Scientist: The target is a UspA domain-containing protein from Caldisericota, possibly a single domain of it: MFKVIILSYDFSKFSEMAIPYVKEFRNFGTEKVILVTALEYEGLSARLVSRSVELSEYKENTIKRLEPVKKEFEEVGLDVGVFVEYGIASEIIVKEAIEEKAGLIIMGALGSGLASNLLGSTVQNVLKISPVPVFIVPAK

The starting minibinder is: SELDKFKKFLDDLYAIVKSFGLNTVIISFSLEFFKKFSSSGDEEKLQEYIKKFQSELRIQIKKQ

Every structure and binding effect here is a computer prediction, not a measurement.

In the first trial, does binding go down after I16W+F33V+Q64L?

Colleague: Yes, predicted binding falls sharply. In the starting design, Ile16 on the binder's first helix rests against target Glu24, Phe25 and Phe28. Binder Phe33, on the second helix, meets target Pro133, and the terminal Gln64 hydrogen-bonds to the backbone of target Lys128. Tryptophan may crowd the first site, valine shortens the second, and leucine has no polar side chain, but the variant cannot be placed reliably enough to tell which matters.

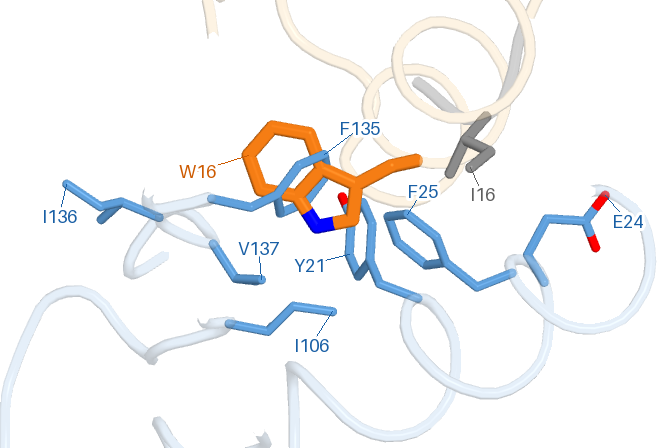
I16W overlaid on the earlier pose near target Glu24, Phe25 and Phe135, with the old side chain gray, the new one orange and the target blue. The close-ups each come from a single predicted structure, whose polar contacts are dashed; the description keeps to bonds found in a majority of the models.

Scientist: What happens to binding in the L13F+Q64D variant?

Colleague: It likely drops a long way. Binder Leu13, in the first helix, lies among target Phe2, Phe25 and Phe135. Phenylalanine keeps that spot hydrophobic but needs more room, while aspartate shortens binder residue 64 and adds a charge. No dependable complex emerges, so neither mutation can be singled out.

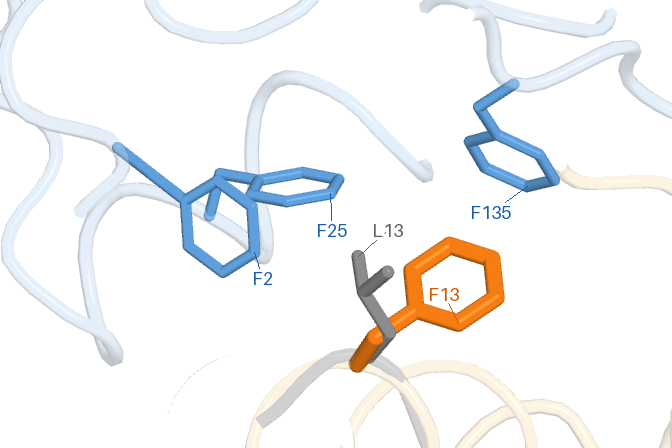
L13F with target Phe2, Phe25 and Phe135.

Scientist: Should K5E+L13F+I27V be considered a downgrade from the working design?

Colleague: Yes, a large predicted downgrade. Alongside the same phenylalanine, the charge is reversed at binder Lys5, which only grazes target Met1. Ile27, on the binder's first strand against target Phe135, becomes smaller. The variant's position is uncertain, so contacts cannot explain the loss.

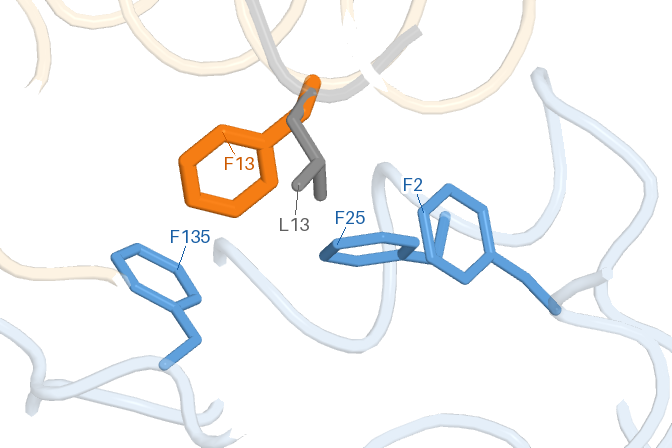
L13F among target Phe2, Phe25 and Phe135.

Scientist: Consider F9V+S28T+F37N. Does it raise, lower or preserve binding?

Colleague: It lowers predicted binding greatly. Binder Phe9 covers target Met1, Phe2 and Pro133, and binder Phe37 also touches Met1. Removing both rings plausibly strips hydrophobic cover from the target's N-terminus. Threonine also adds a branch at binder Ser28, whose backbone pairs with target Val134. Without a trustworthy model of the complex, the cause stays open.

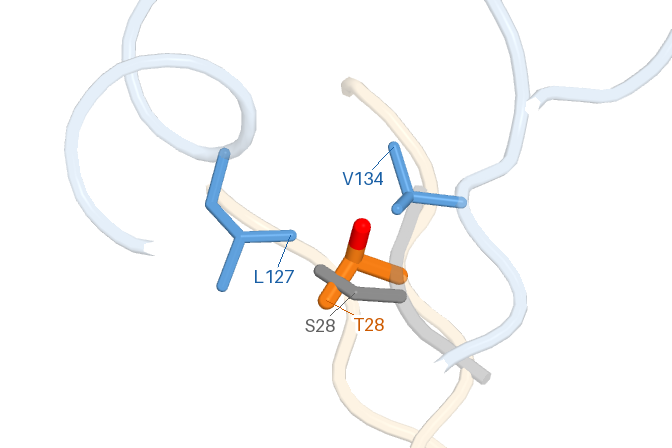
S28T beside target Leu127 and Val134.

Scientist: Would you classify binding with I16M+S28T as increased, decreased or unchanged?

Colleague: Markedly decreased, in the prediction. Binder Met16 keeps the isoleucine's partners and also reaches target Tyr21 and Phe135. Binder Thr28 keeps the backbone bond and adds target Leu127. However, although binder Phe6 now touches target Met1, binder Leu13 loses target Phe2 and Phe25, and binder Phe9 loses target Pro133. The added reach may come at the cost of how the first helix sits.

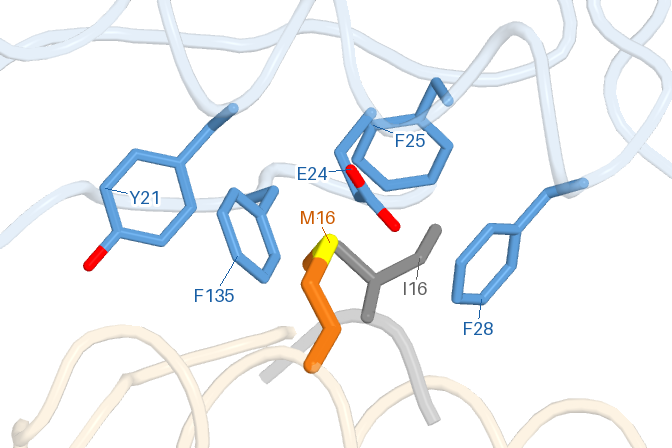
I16M with target Tyr21, Glu24, Phe25, Phe28 and Phe135.

Scientist: Is L13M+F29L+Q64W an upgrade?

Colleague: No, it is predicted to be far worse. A flexible methionine replaces binder Leu13 in the aromatic pocket, strand residue Phe29 gives up the ring that lies on target Pro133, and a bulky tryptophan replaces binder Gln64. All are hydrophobic, but their shapes may fit poorly. The model settles on no clear arrangement to check.

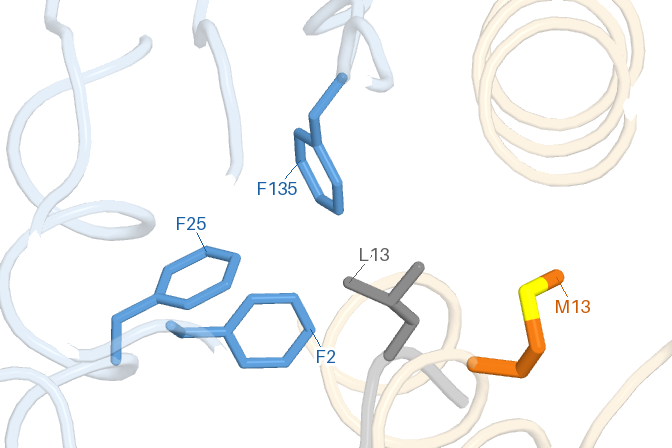
L13M overlaid on the earlier pose beside target Phe2, Phe25 and Phe135.

Scientist: After S19K+S40N+K63E, does binding go down?

Colleague: No, predicted binding goes up instead. Ser19, in the binder's first helix, hardly reaches target Glu24. The longer, positively charged lysine lies against that glutamate and forms a salt bridge. Binder loop positions 40 and 63 make no lasting target contact before or after, so the bridge is the likeliest explanation, though it is not tested alone. All three mutations enter the working design.

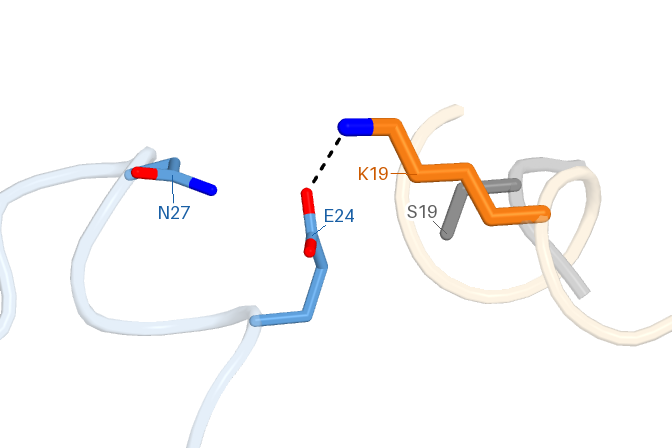
S19K near target Glu24 and Asn27.

Scientist: What happens to binding with I16H+I26L+Q64N?

Colleague: It likely falls steeply, and no reliable complex is found. Histidine puts a polar ring at binder position 16, beside the target's phenylalanines. Binder Ile26 pairs its backbone with target Ile136 and leans on it, and leucine is generally less suited to a strand. Asparagine shortens binder Gln64, which in the working design bonds to the backbone of target Ser130. Any of these could contribute.

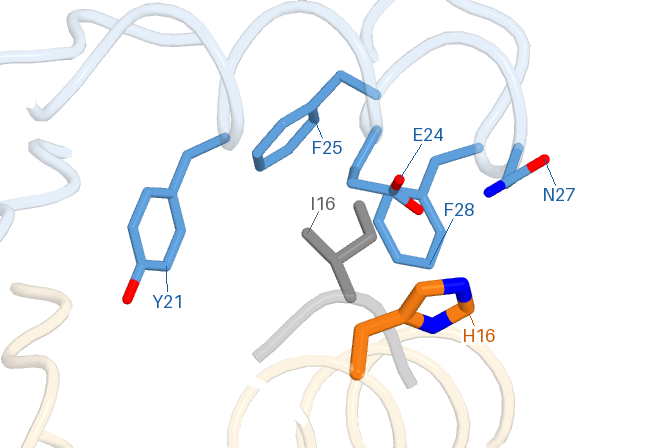
I16H near target Tyr21, Glu24, Phe25 and Phe28.

Scientist: Should I16N+T24W+V25F count as a downgrade?

Colleague: Yes, a severe one by the prediction. Asparagine makes binder position 16 polar. Large rings replace the binder's loop residue Thr24, against target Pro138, and its strand residue Val25, against target Tyr21 and Phe135. Crowding and lost hydrophobic contact are both plausible, but the placement is too uncertain to show either.

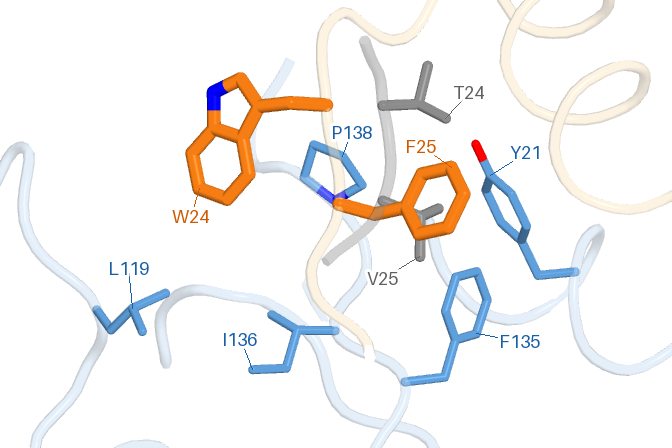
V25F and T24W near target Tyr21, Phe135 and Pro138.

Scientist: Does F20S+V25I+F33M raise, lower or preserve binding?

Colleague: It lowers computed binding substantially. Phe20, in the binder's first helix, spans target Pro20, Tyr21 and Glu24, whereas serine keeps only Tyr21. Binder Ile25 adds target Val137, and binder Met33 adds target Val132. Elsewhere, binder Ile27 gains target Pro133 and binder Asp12 loses target Phe2. My inference is that the small gains cannot replace the broad ring at position 20.

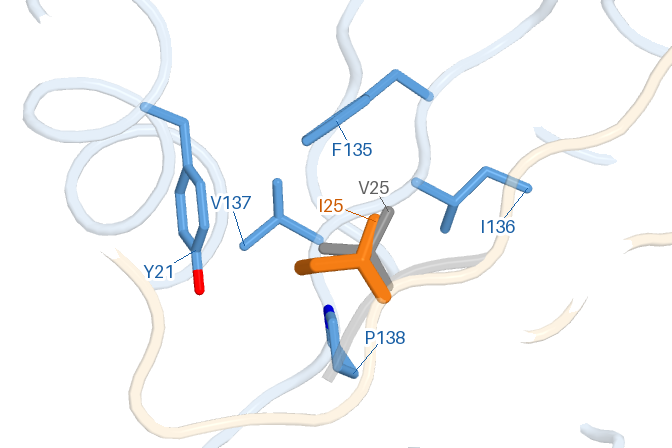
V25I with target Tyr21, Phe135 and Val137.

Scientist: With T24L+Q64N, is binding increased, decreased or unchanged?

Colleague: Strongly decreased, as modelled. Binder Leu24 only brushes target Pro138, where threonine sat against it. Binder Asn64 loses the hydrogen bond to target Ser130 and most of the contact with target Lys128. Asparagine keeps glutamine's amide but is shorter, so it may fail to reach. Both sites loosen, and their shares of the loss are unknown.

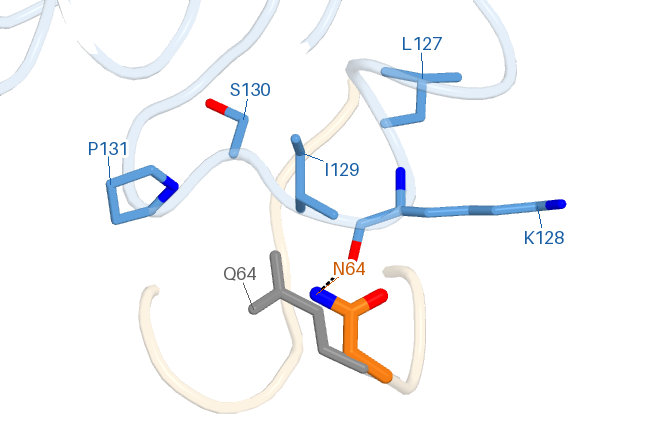
Q64N beside the target stretch from Leu127 to Pro131.

Scientist: Is L13F+I16R+S28V an upgrade?

Colleague: No, a large downgrade is expected. Besides enlarging binder residue 13, it brings valine to the paired strand at 28 and arginine to 16. Arginine might reach target Glu24, but would also put a long, charged group beside target Phe25 and Phe28. No credible binding arrangement is available to separate these effects.

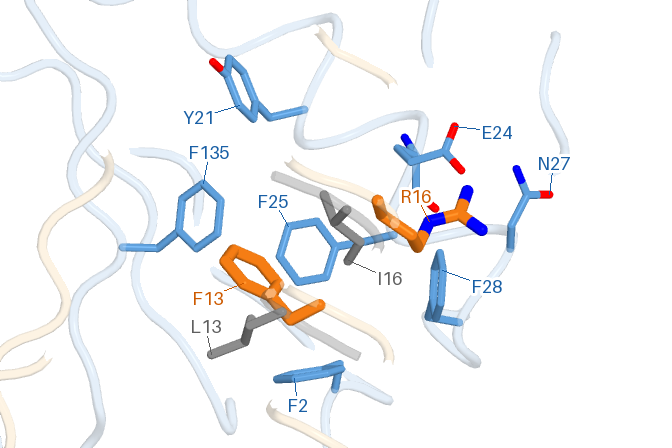
I16R and L13F overlaid on the earlier pose near target Phe2, Glu24, Phe25, Phe28 and Phe135.

Scientist: Does binding go down after I16D+I27V+S28N?

Colleague: Yes, predicted binding drops heavily. Aspartate at binder position 16 would face hydrophobic rings and the like charge of target Glu24. Binder Ile27 by now only skims target Val134 and Phe135, and asparagine at 28 is a weak strand former. These are chemical expectations, since the variant has no well-defined position on the target.

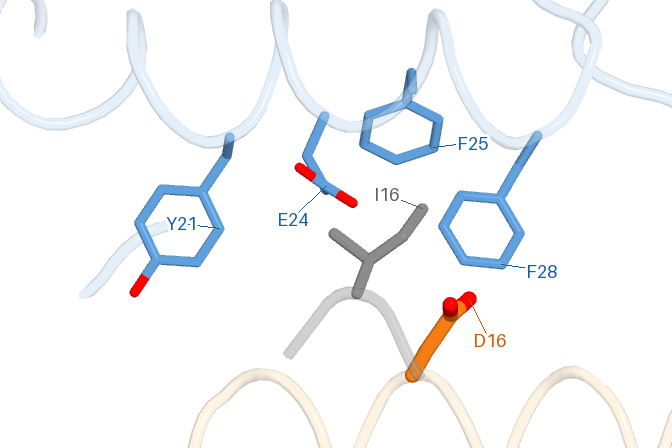
I16D overlaid on the earlier pose near target Tyr21, Glu24, Phe25 and Phe28.

Scientist: What happens to binding in the I16V+K62H variant?

Colleague: It likely goes up. Binder Val16 retains target Glu24, Phe25 and Phe28 with a smaller side chain. Every larger or polar replacement there has appeared in a losing variant, which suggests a snug hydrophobic site. On the binder's second strand, His62 keeps the lysine's contact with target Leu127 and adds a hydrogen bond to its backbone. Either could supply the gain, and both join the working design.

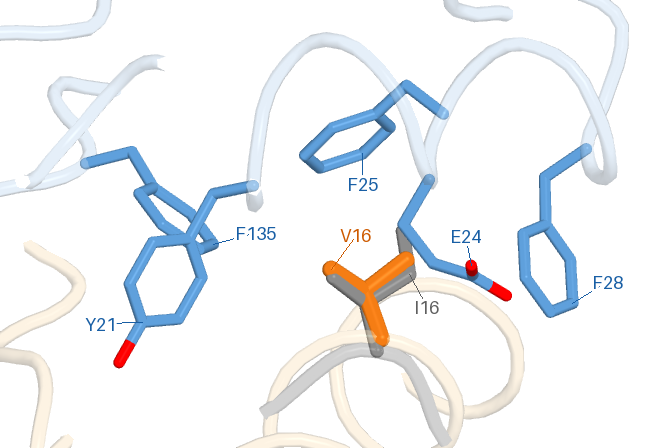
I16V with target Glu24, Phe25 and Phe28.

Scientist: Should L13F+I27V+S30P be considered a downgrade?

Colleague: No, a predicted upgrade, and all three are kept. Binder Ser30, on the first strand, scarcely meets target Ser130, whereas proline's ring nestles against target Pro131, Val132 and Pro133. Binder Phe13 trades target Phe2 for Met1 and Leu104 while keeping Phe25 and Phe135, and binder Val27 settles onto Phe135.

Nearby, binder Asp12 shifts from target Phe2 to Met1, binder Phe33 gains Phe2, and binder Asn23 gains target Pro138. Binder Phe9 loses target Pro133, and binder His62 loses its bond to target Leu127.

L13F+I27V fared badly with K5E, so context matters. Pro30, the absence of Glu5, or intervening mutations such as the smaller Val16 could explain the difference.

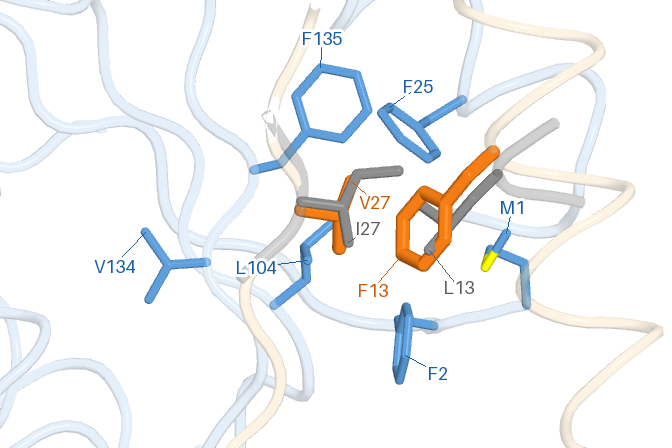
L13F and I27V with target Met1, Phe2, Phe25, Leu104, Val134 and Phe135.

Scientist: Consider T24D+S28T+S38G. Does it raise, lower or preserve binding?

Colleague: It lowers predicted binding by a wide margin. Binder Asp24 sits closer against target Pro138, Thr28 again adds target Leu127, and loop position 38 stays clear of the target. Binder Gln64 gains contact with target Lys128 and hydrogen bonds to the backbones of Leu127 and Ser130. Yet binder Asp12 and Phe13 lose target Met1, and binder Asn23 loses Pro138. With changes in both directions, the contacts do not account for so large a drop.

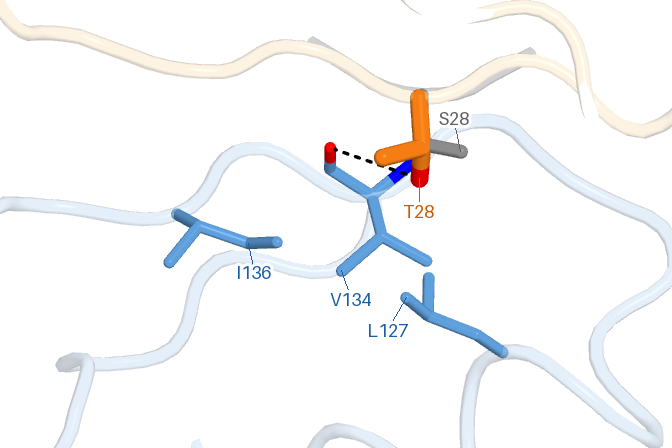
S28T with target Leu127, Val134 and Ile136.

Scientist: Which design is best overall?

Colleague: The one carrying S19K+S40N+K63E, I16V+K62H and L13F+I27V+S30P. It is predicted to bind far better than the start, with a confidently modelled interface.

Its sequence is: SELDKFKKFLDDFYAVVKKFGLNTVIVSFPLEFFKKFSSNGDEEKLQEYIKKFQSELRIQIHEQ

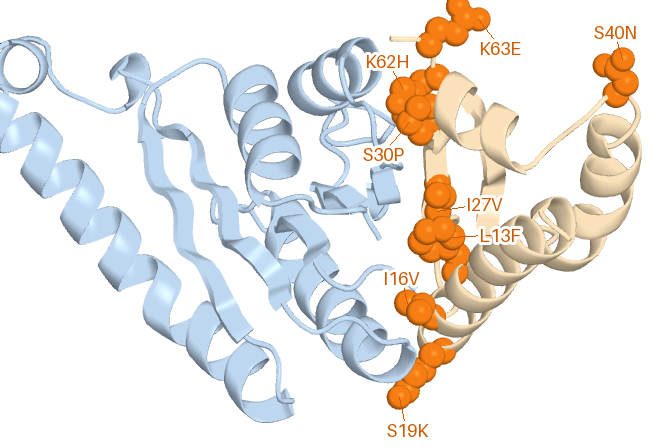
The final complex, with the target pale blue, the binder pale orange and side chains that differ from the start as orange spheres.

Scientist: What does this target want from a binder?

Colleague: The predictions favor a hydrophobic helix face beside a paired strand. On the binder's helix, Phe9, Phe13, a compact Val16, Val17 and Phe20 cover a patch built around target Phe2, Tyr21, Phe25, Phe28 and Phe135. Binder Lys19 supplies a positive charge for target Glu24.

On the binder's strand, Ile26 and Ser28 make backbone bonds to target Ile136 and Val134, with small hydrophobic valines at 25 and 27 against Phe135. Binder Phe29, Pro30 and Phe33 gather around target Pro133. At the edge, binder His62 touches target Leu127 and bonds to the backbone of Ser130, while binder Gln64 rests on target Ile129 and Pro131.

The predictions disfavor large or polar residues at binder position 16, removing the interface's aromatic rings, and replacing Thr24, Ser28 or Gln64. Each warning rests on combined mutations, and a substitution that loses in one setting can belong to a better design in another.